The target, an IclR-ED domain-containing protein from an unclassified Streptomyces, or possibly one domain of it: MRLHRRMTEIGDAALALREYACGTITGQHVLLAVRDNDEALLVERLSAHDAVPVRFRVGERMALTTTGVGLVLLANAPVEVQERAVRDFTPGDGGDAIHTAEDLRRSLAEVRRGDYAVARRADPRSPRTTAAAPVRGREDVVAALSVVAPTPKFDSAAYVPAVRATDRAISRQLQSTEAAR

The starting design, a 68-residue minibinder: MTIEEYIDLYLDMLGIRSPEDREEAKRKFWALARREYRRGRIRSDSEALEALFEFLMERRERIRRANR

Modelled complex:
Amino acid sequence: MRLHRRMTEIGDAALALREYACGTITGQHVLLAVRDNDEALLVERLSAHDAVPVRFRVGERMALTTTGVGLVLLANAPVEVQERAVRDFTPGDGGDAIHTAEDLRRSLAEVRRGDYAVARRADPRSPRTTAAAPVRGREDVVAALSVVAPTPKFDSAAYVPAVRATDRAISRQLQSTEAAR
Amino acid sequence: MTIEEYIDLYLDMLGIRSPEDREEAKRKFWALARREYRRGRIRSDSEALEALFEFLMERRERIRRANR
Repeated sequence: MRLHRRMTEIGDAALALREYACGTITGQHVLLAVRDNDEALLVERLSAHDAVPVRFRVGERMALTTTGVGLVLLANAPVEVQERAVRDFTPGDGGDAIHTAEDLRRSLAEVRRGDYAVARRADPRSPRTTAAAPVRGREDVVAALSVVAPTPKFDSAAYVPAVRATDRAISRQLQSTEAAR
Repeated sequence: MTIEEYIDLYLDMLGIRSPEDREEAKRKFWALARREYRRGRIRSDSEALEALFEFLMERRERIRRANR
């Protein structure tokens, strides 16, 4: 019962992403991820035809502490999941920006307050920056959406509002679909 | 970046390319913005850009339906 509902929610979110995706025209990738226990699971990727390939594949699992989608999922996870991540935090778990458990707590609070995350990956050959926001069903966050762009081309003043608007459209669609059941 | 430059960026991101569609989207956006201003709705720059992008997503859907 609970598994069937979750699979339906994930499918509905992926369908909505295909409808409302932004950013696929300017060398960008759009990602949709869900939380599975203490990991983020990539469930959809839409890429511009001229985008440089990202390393992540659909079905890949990622740490909740190293990615924009991961931070959004973790910040909105049950408190025991959040506390486990903080308690078990080790150097390197937060990638470039989160160095301590206290940094992680602060980042999670900021994500909850702002309803988005920005995360940078310092790949020397191809640095990437992401903006991520939560996809909400009627009762909870069911997924996280992100736009990934090369860091030199990432304009947070433009991309954060675009991601948030896209997220709101997807969330409204998902909530409407849930109400019809 | 100016509001006009953001509008052009977002039209690009959403694939609204024809000069006719772009000009119509701008006209309709500014008409809506004047009404919201008269209602005393004051927004941060981020909230305004979010509303702009949302509005342009609706224009994209209209264009898609017209092309079917």

The site on the target combined a helical stretch from Ala157 to Ala169, rich in alanine but also carrying Arg164 and Arg168, with helical Glu19 and Tyr20 and the loop after them. The binder faced it with its first and third helices. All structures and binding outcomes here were computed, not measured. Each round edited the reference, the best design up to that point. Edited residues are always the binder's, and the residues they touched are the target's.

Round 1 put histidine in place of Met13, which lay against Tyr159, and tyrosine in place of Glu54, which formed a salt bridge with Arg172. Incorporating them was predicted to reduce affinity sharply. The variant had no dependable placement on the target, and either a more polar residue at 13 or a bulky one at 54 could have been responsible.

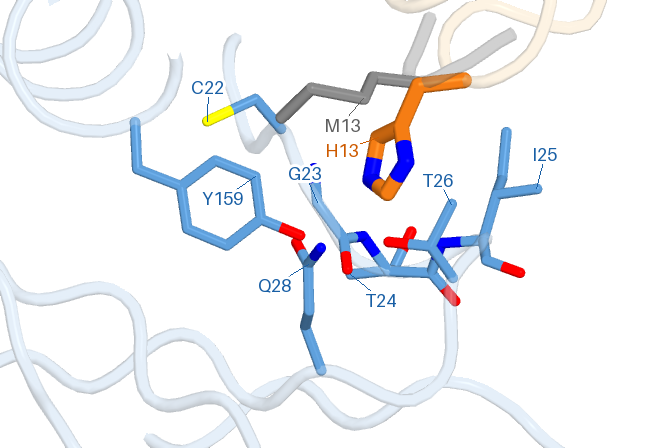
Histidine in place of Met13 near target Ile25 and Tyr159, with the old side chain gray, the new one orange and target residues blue. Only one of the repeated predictions is pictured each time, with dashes for its possible hydrogen bonds; only those that persist from model to model count as bonds in the text.

Round 2 tried leucine in place of Tyr10, isoleucine in place of Leu49 and arginine in place of Phe53. Tyr10 had rested on Ala158 and hydrogen-bonded to its backbone, Leu49 had met Pro161, and Phe53 had covered Cys22, Ala162 and Ala165. Predicted binding strength seemed far lower than for the reference. No clear binding mode emerged. Leucine lacks tyrosine's hydroxyl, and arginine plausibly suited a nonpolar patch poorly.

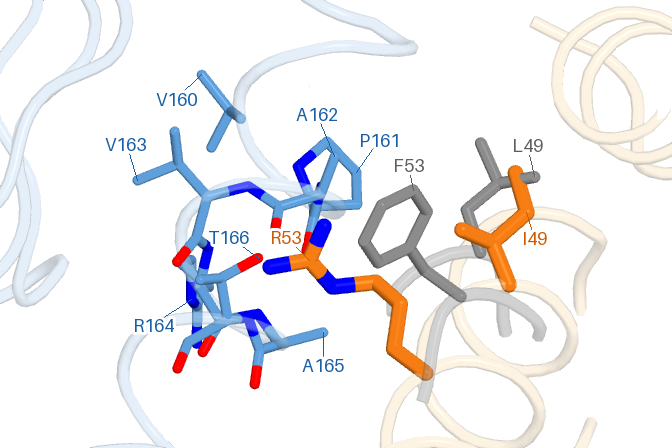
Arginine in place of Phe53 and isoleucine in place of Leu49, near target Pro161, Ala162 and Ala165.

Round 3 placed histidine in place of Leu49, beside Pro161, and tyrosine in place of Met57, which touched Ala165 and Thr166. The modelled interaction suffered badly. The binder's position became uncertain, perhaps because rigid rings fitted poorly where flexible nonpolar chains had been.

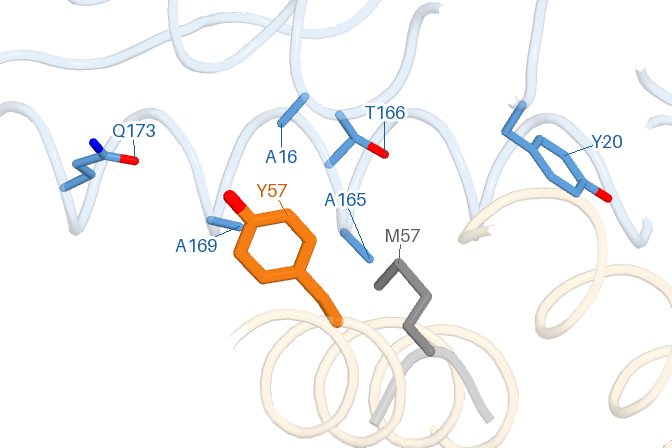
Tyrosine in place of Met57, near target Tyr20, Ala165 and Thr166.

Round 4 combined isoleucine in place of Leu14, which had no lasting contact, with histidine in place of Phe53 and isoleucine in place of Met57, both neighbors of Ala165. Computed affinity was greatly diminished. No trustworthy complex resulted. Histidine is more polar than phenylalanine, and isoleucine's branch near the backbone is less comfortable in a helix, so either may have mattered.

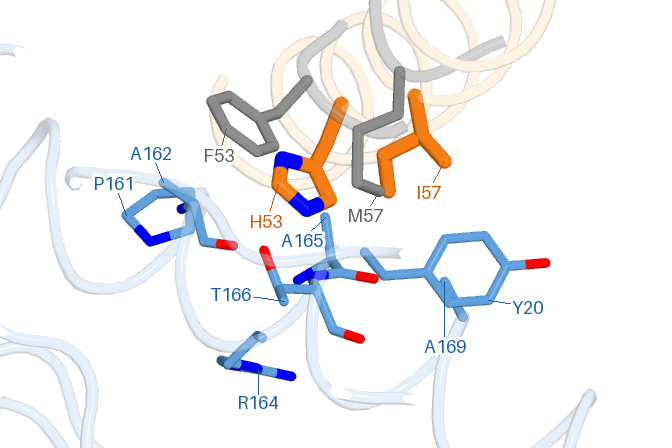
Histidine in place of Phe53 and isoleucine in place of Met57, near target Ala162, Ala165 and Thr166.

Round 5 brought phenylalanine in place of Tyr6, which lay on Ala157 and Ala158, tryptophan in place of Tyr10, the hydrogen-bond partner of Ala158, and glycine in place of Leu49, next to Pro161. These edits were expected to cut affinity steeply. The arrangement was unresolved, but glycine offered no side chain to cover the proline, and tryptophan probably could not reproduce tyrosine's hydrogen bond.

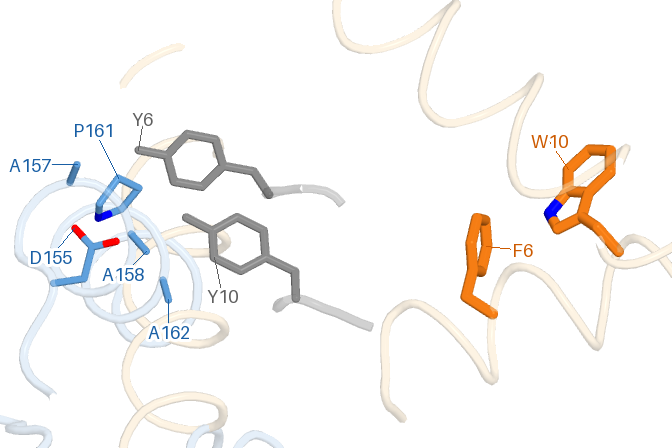
Tryptophan in place of Tyr10 and phenylalanine in place of Tyr6, near target Ala157 and Ala158.

Round 6 tested lysine in place of Tyr6, leucine in place of Met57 and glutamine in place of Glu61. Tyr6 had touched Ala157 and Ala158, Met57 had touched Ala165 and Thr166, and Glu61 had sat near the like-charged Glu19. Predicted binding strength seemed higher, and this variant became the reference. Lys6 kept both alanine contacts, Leu57 settled against Tyr20, and the binder's Met1 gained contact with Asp155. Gln61 hydrogen-bonded to the backbone of Glu19 and leaned on that residue and Tyr20. Trading repulsion for a hydrogen bond was a likely benefit, though no edit was tested alone.

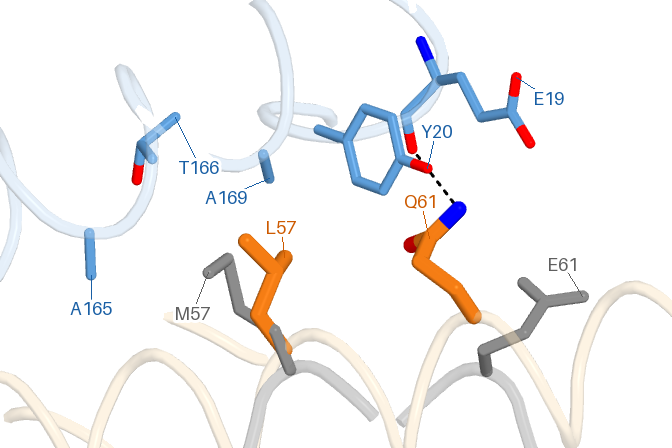
Leucine in place of Met57 and glutamine in place of Glu61, near target Glu19 and Tyr20.

Round 7 set methionine in place of Asp12, which grazed Ile25, and leucine in place of Met13, which now contacted Ile25 and Tyr159. The predicted interaction suffered heavily. With no settled pose the cause stayed open, although methionine's slender reach may have been hard to replace at 13.

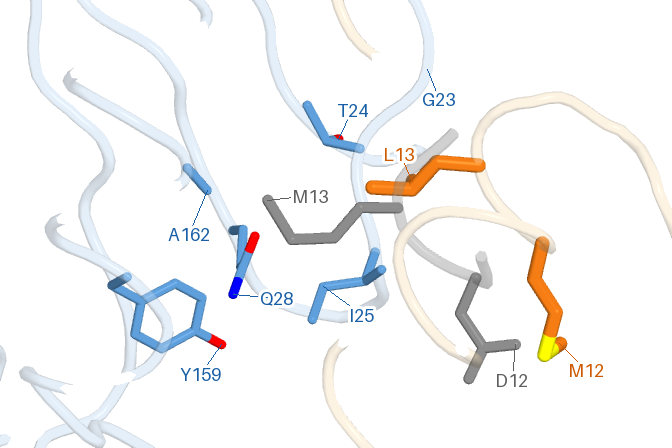
Leucine in place of Met13 and methionine in place of Asp12, near target Ile25 and Tyr159.

Round 8 used valine in place of Leu9, which lay on Tyr159, asparagine in place of Asp12, at the edge of Ile25, and glycine in place of Gln61, which engaged Glu19 and Tyr20. Modelled affinity fell far below the reference. The binder could not be placed reliably. Shortening residues 9 and 61 presumably removed packing from both contact helices.

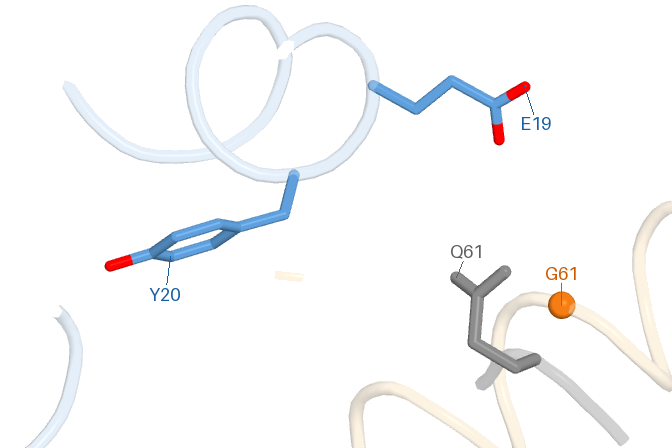
Glycine in place of Gln61, near target Glu19 and Tyr20.

Round 9 introduced asparagine in place of Met1, which contacted Asp155, leucine in place of Lys6, on Ala157 and Ala158, and tryptophan in place of Glu54, the partner of Arg172. Incorporating them was predicted to lower affinity greatly. Trp54 spread across Ala165, Arg168, Ala169 and Arg172, but Asn1 held no stable contact, Leu6 only brushed Ala158, and the binder's Gln61 stopped packing against Glu19. The large ring may have gained its contacts at the expense of the fit elsewhere.

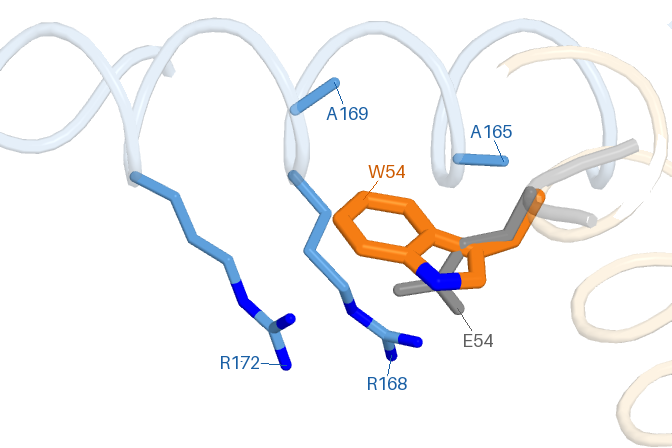
Tryptophan in place of Glu54, near target Ala165, Arg168, Ala169 and Arg172.

Round 10 put glutamate in place of Leu49, beside Pro161, lysine in place of Glu50, which formed salt bridges with Arg164 and Arg168, and threonine in place of Arg64, which hydrogen-bonded to the Glu19 backbone. Computed binding strength seemed much lower. No convincing pose was found. A positive charge facing the arginines was an obvious suspect, as was a charge against the proline.

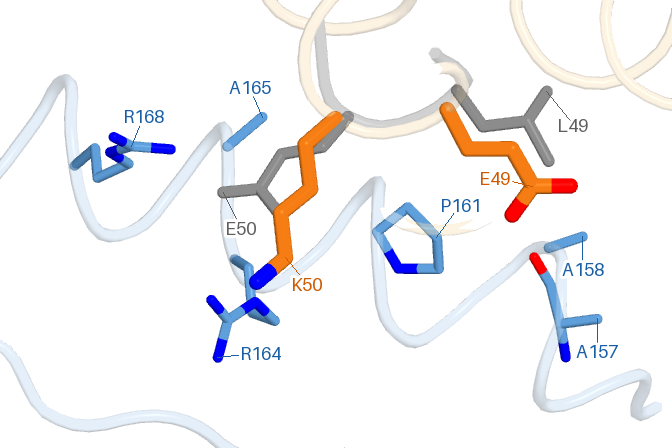
Lysine in place of Glu50 and glutamate in place of Leu49, near target Pro161, Arg164 and Arg168.

Round 11 tried phenylalanine in place of Leu9, on Tyr159, threonine in place of Asp12, near Ile25, and proline in place of Glu50, paired with Arg164 and Arg168. The modelled interaction suffered severely, and the complex was poorly defined. Proline removed the charge and tends to break helices, so it could have masked whatever the other edits did.

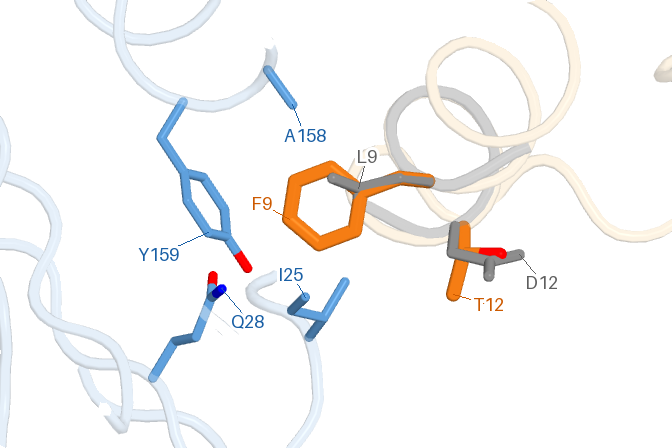
Phenylalanine in place of Leu9 and threonine in place of Asp12, near target Ile25 and Tyr159.

Round 12 paired asparagine in place of Ser44, a loop residue without a regular contact, with alanine in place of Glu54, which bridged to Arg172. Predicted affinity improved, and both edits entered the reference. Asn44 stayed off the target and Ala54 only skimmed Ala165. The salt bridge was evidently dispensable, and a small, helix-favoring residue may have suited this spot.

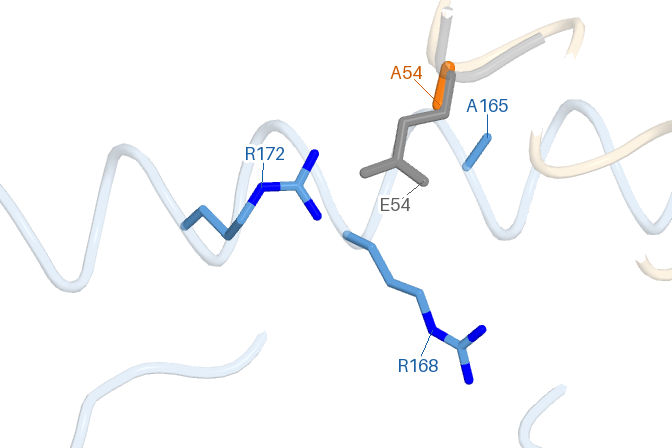
Alanine in place of Glu54, near target Ala165, Arg168 and Arg172.

Round 13 placed tyrosine in place of Leu9, on Tyr159, and phenylalanine in place of Tyr10, which touched Ala162 and hydrogen-bonded to Ala158. It added arginine in place of Ser46 and lysine in place of Glu58, which had grazed Pro161 and Tyr20 respectively. Together they were expected to reduce affinity markedly. No firm pose remained. The missing hydroxyl at 10 was one possible cause, and added positive charge near an arginine-bearing surface another.

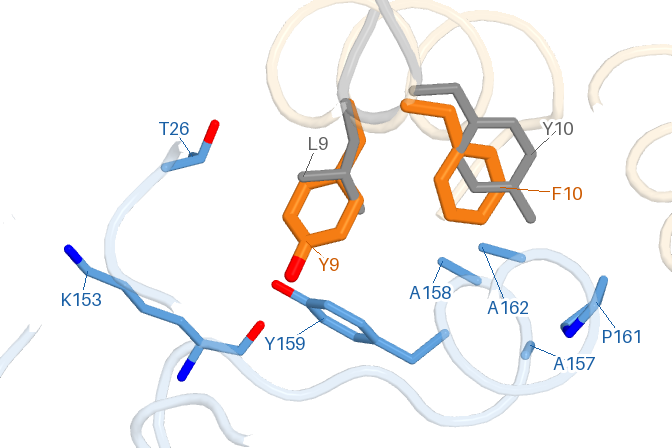
Phenylalanine in place of Tyr10 and tyrosine in place of Leu9, near target Ala158, Tyr159 and Ala162.

Round 14 brought aspartate in place of Ser18, arginine in place of Trp30, phenylalanine in place of Ala48 and phenylalanine in place of Arg59, none of which had consistently touched the target. Predicted binding strength seemed higher, and all four were carried forward. The new residues made no lasting contacts either, while the binder's Met13 and Gln61 lost their packing on Tyr159 and Tyr20 respectively. The contacts did not explain the gain.

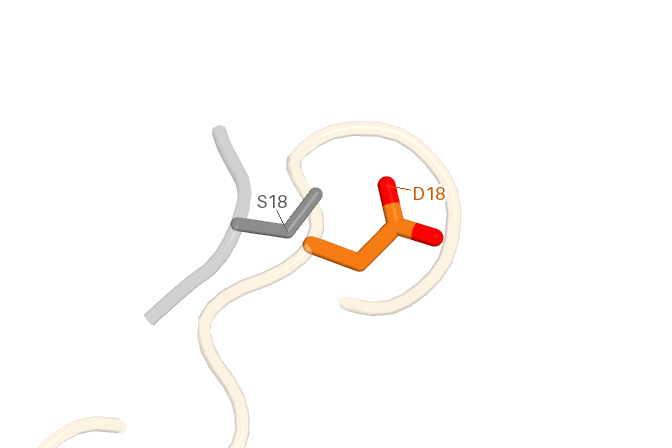
Aspartate in place of Ser18, with no target residue close enough to draw.

Round 15 tested arginine in place of Lys6, on Ala157 and Ala158, asparagine in place of Asp12, which skimmed Ile25, and phenylalanine in place of Leu14, which skimmed Cys22. The computed interaction suffered greatly. The binder had no assured position, and these modest original contacts did not reveal why.

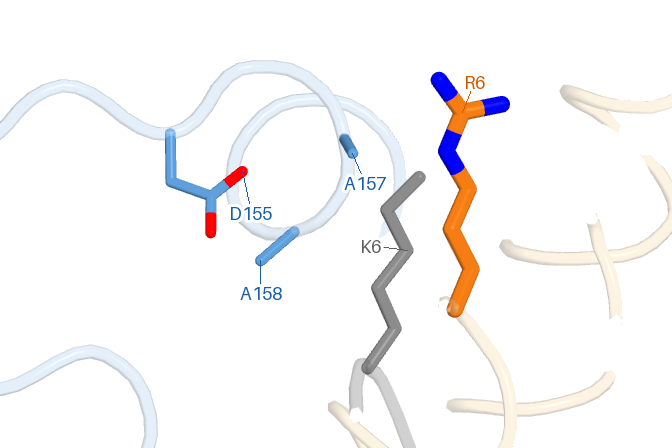
Arginine in place of Lys6, near target Asp155, Ala157 and Ala158.

Round 16 set lysine in place of Glu50, the partner of Arg164 and Arg168, and arginine in place of Ala54, just touching Ala165. Modelled affinity was sharply diminished. No reliable complex appeared, probably because both new positive charges faced the target's arginines.

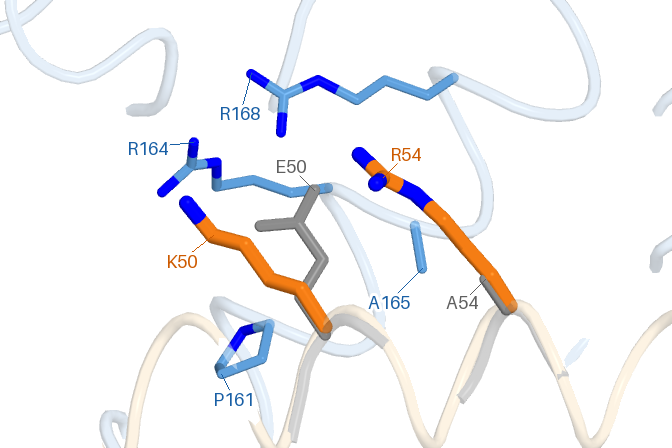
Lysine in place of Glu50 and arginine in place of Ala54, near target Arg164 and Arg168.

Round 17 used leucine in place of Phe53, which covered Cys22, Ala162 and Ala165, and glycine in place of Ala54, at the margin of Ala165. Incorporating them was predicted to weaken binding greatly. The pose was uncertain. Leucine may have covered too little of the patch, and glycine may have loosened the helix.

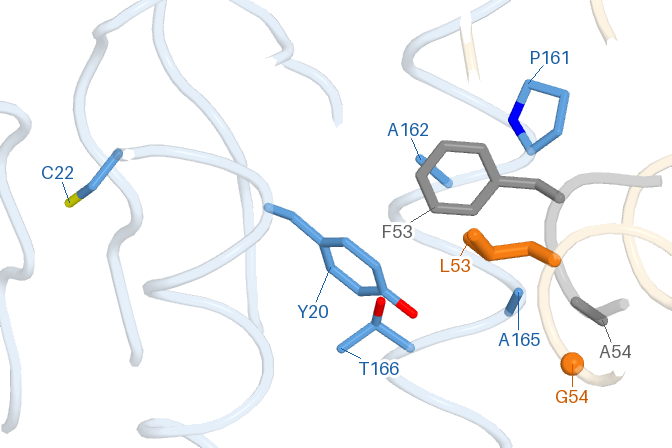
Leucine in place of Phe53 and glycine in place of Ala54, near target Cys22, Ala162 and Ala165.

Round 18 introduced glutamate in place of Asp8 and alanine in place of Arg39, both without persistent contacts, and phenylalanine in place of Leu9, which now only brushed Ala158 and Tyr159. Predicted binding strength seemed higher, making this the reference. Glu8 and Ala39 stayed clear of the target, Phe9 packed against Ala158 and Tyr159, and the binder's Met13 regained Tyr159. The larger ring likely filled space that leucine left open. Its earlier showing in round 11 may therefore have reflected the accompanying edits.

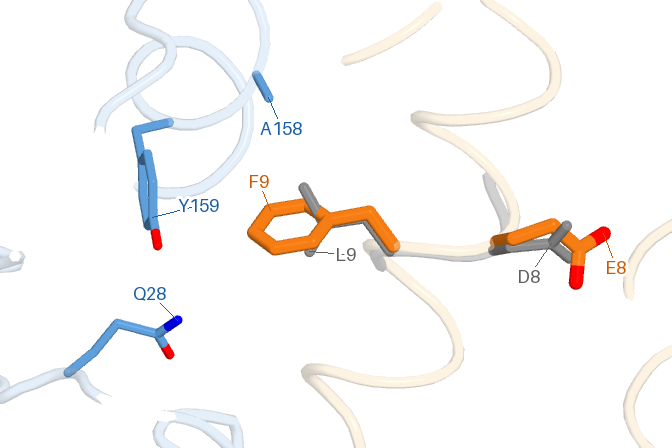
Phenylalanine in place of Leu9 and glutamate in place of Asp8, near target Ala158 and Tyr159.

The best design overall kept the edits of rounds 6, 12, 14 and 18, and was predicted to bind far better than the start, with a confidently modelled interface: MTIEEKIEFYLDMLGIRDPEDREEAKRKFRALARREYRAGRIRNDSEFLEALFAFLLEFRQRIRRANR

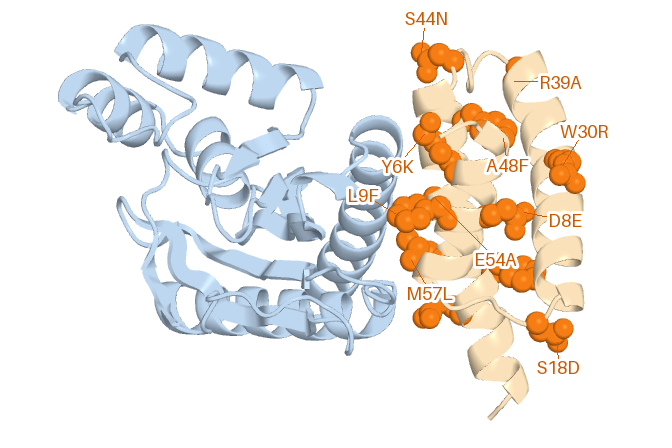
The final complex, with the target pale blue, the binder pale orange and side chains that differ from the start as orange spheres.

Because edits always came in groups, the preferences of this target were inferences. On the binder's first helix, the predictions favored Lys6 against target Ala157 and Ala158, Phe9 and Met13 against target Tyr159, and a tyrosine at 10 able to hydrogen-bond to the target's Ala158 backbone. On the third helix, they favored nonpolar Leu49 on target Pro161, aromatic Phe53 over target Ala162 and Ala165, and acidic Glu50 facing target Arg164 and Arg168. Position 54 did best with alanine. Near target Glu19 and Tyr20, they favored binder Leu57 for packing and neutral Gln61 for hydrogen bonding, with the unedited Arg60 bonding to the target backbone at Tyr20 and Cys22. They argued against positive charge facing the target's arginines, polar residues on its nonpolar patches, bulk at binder position 54, and glycine or proline in the binder's third helix.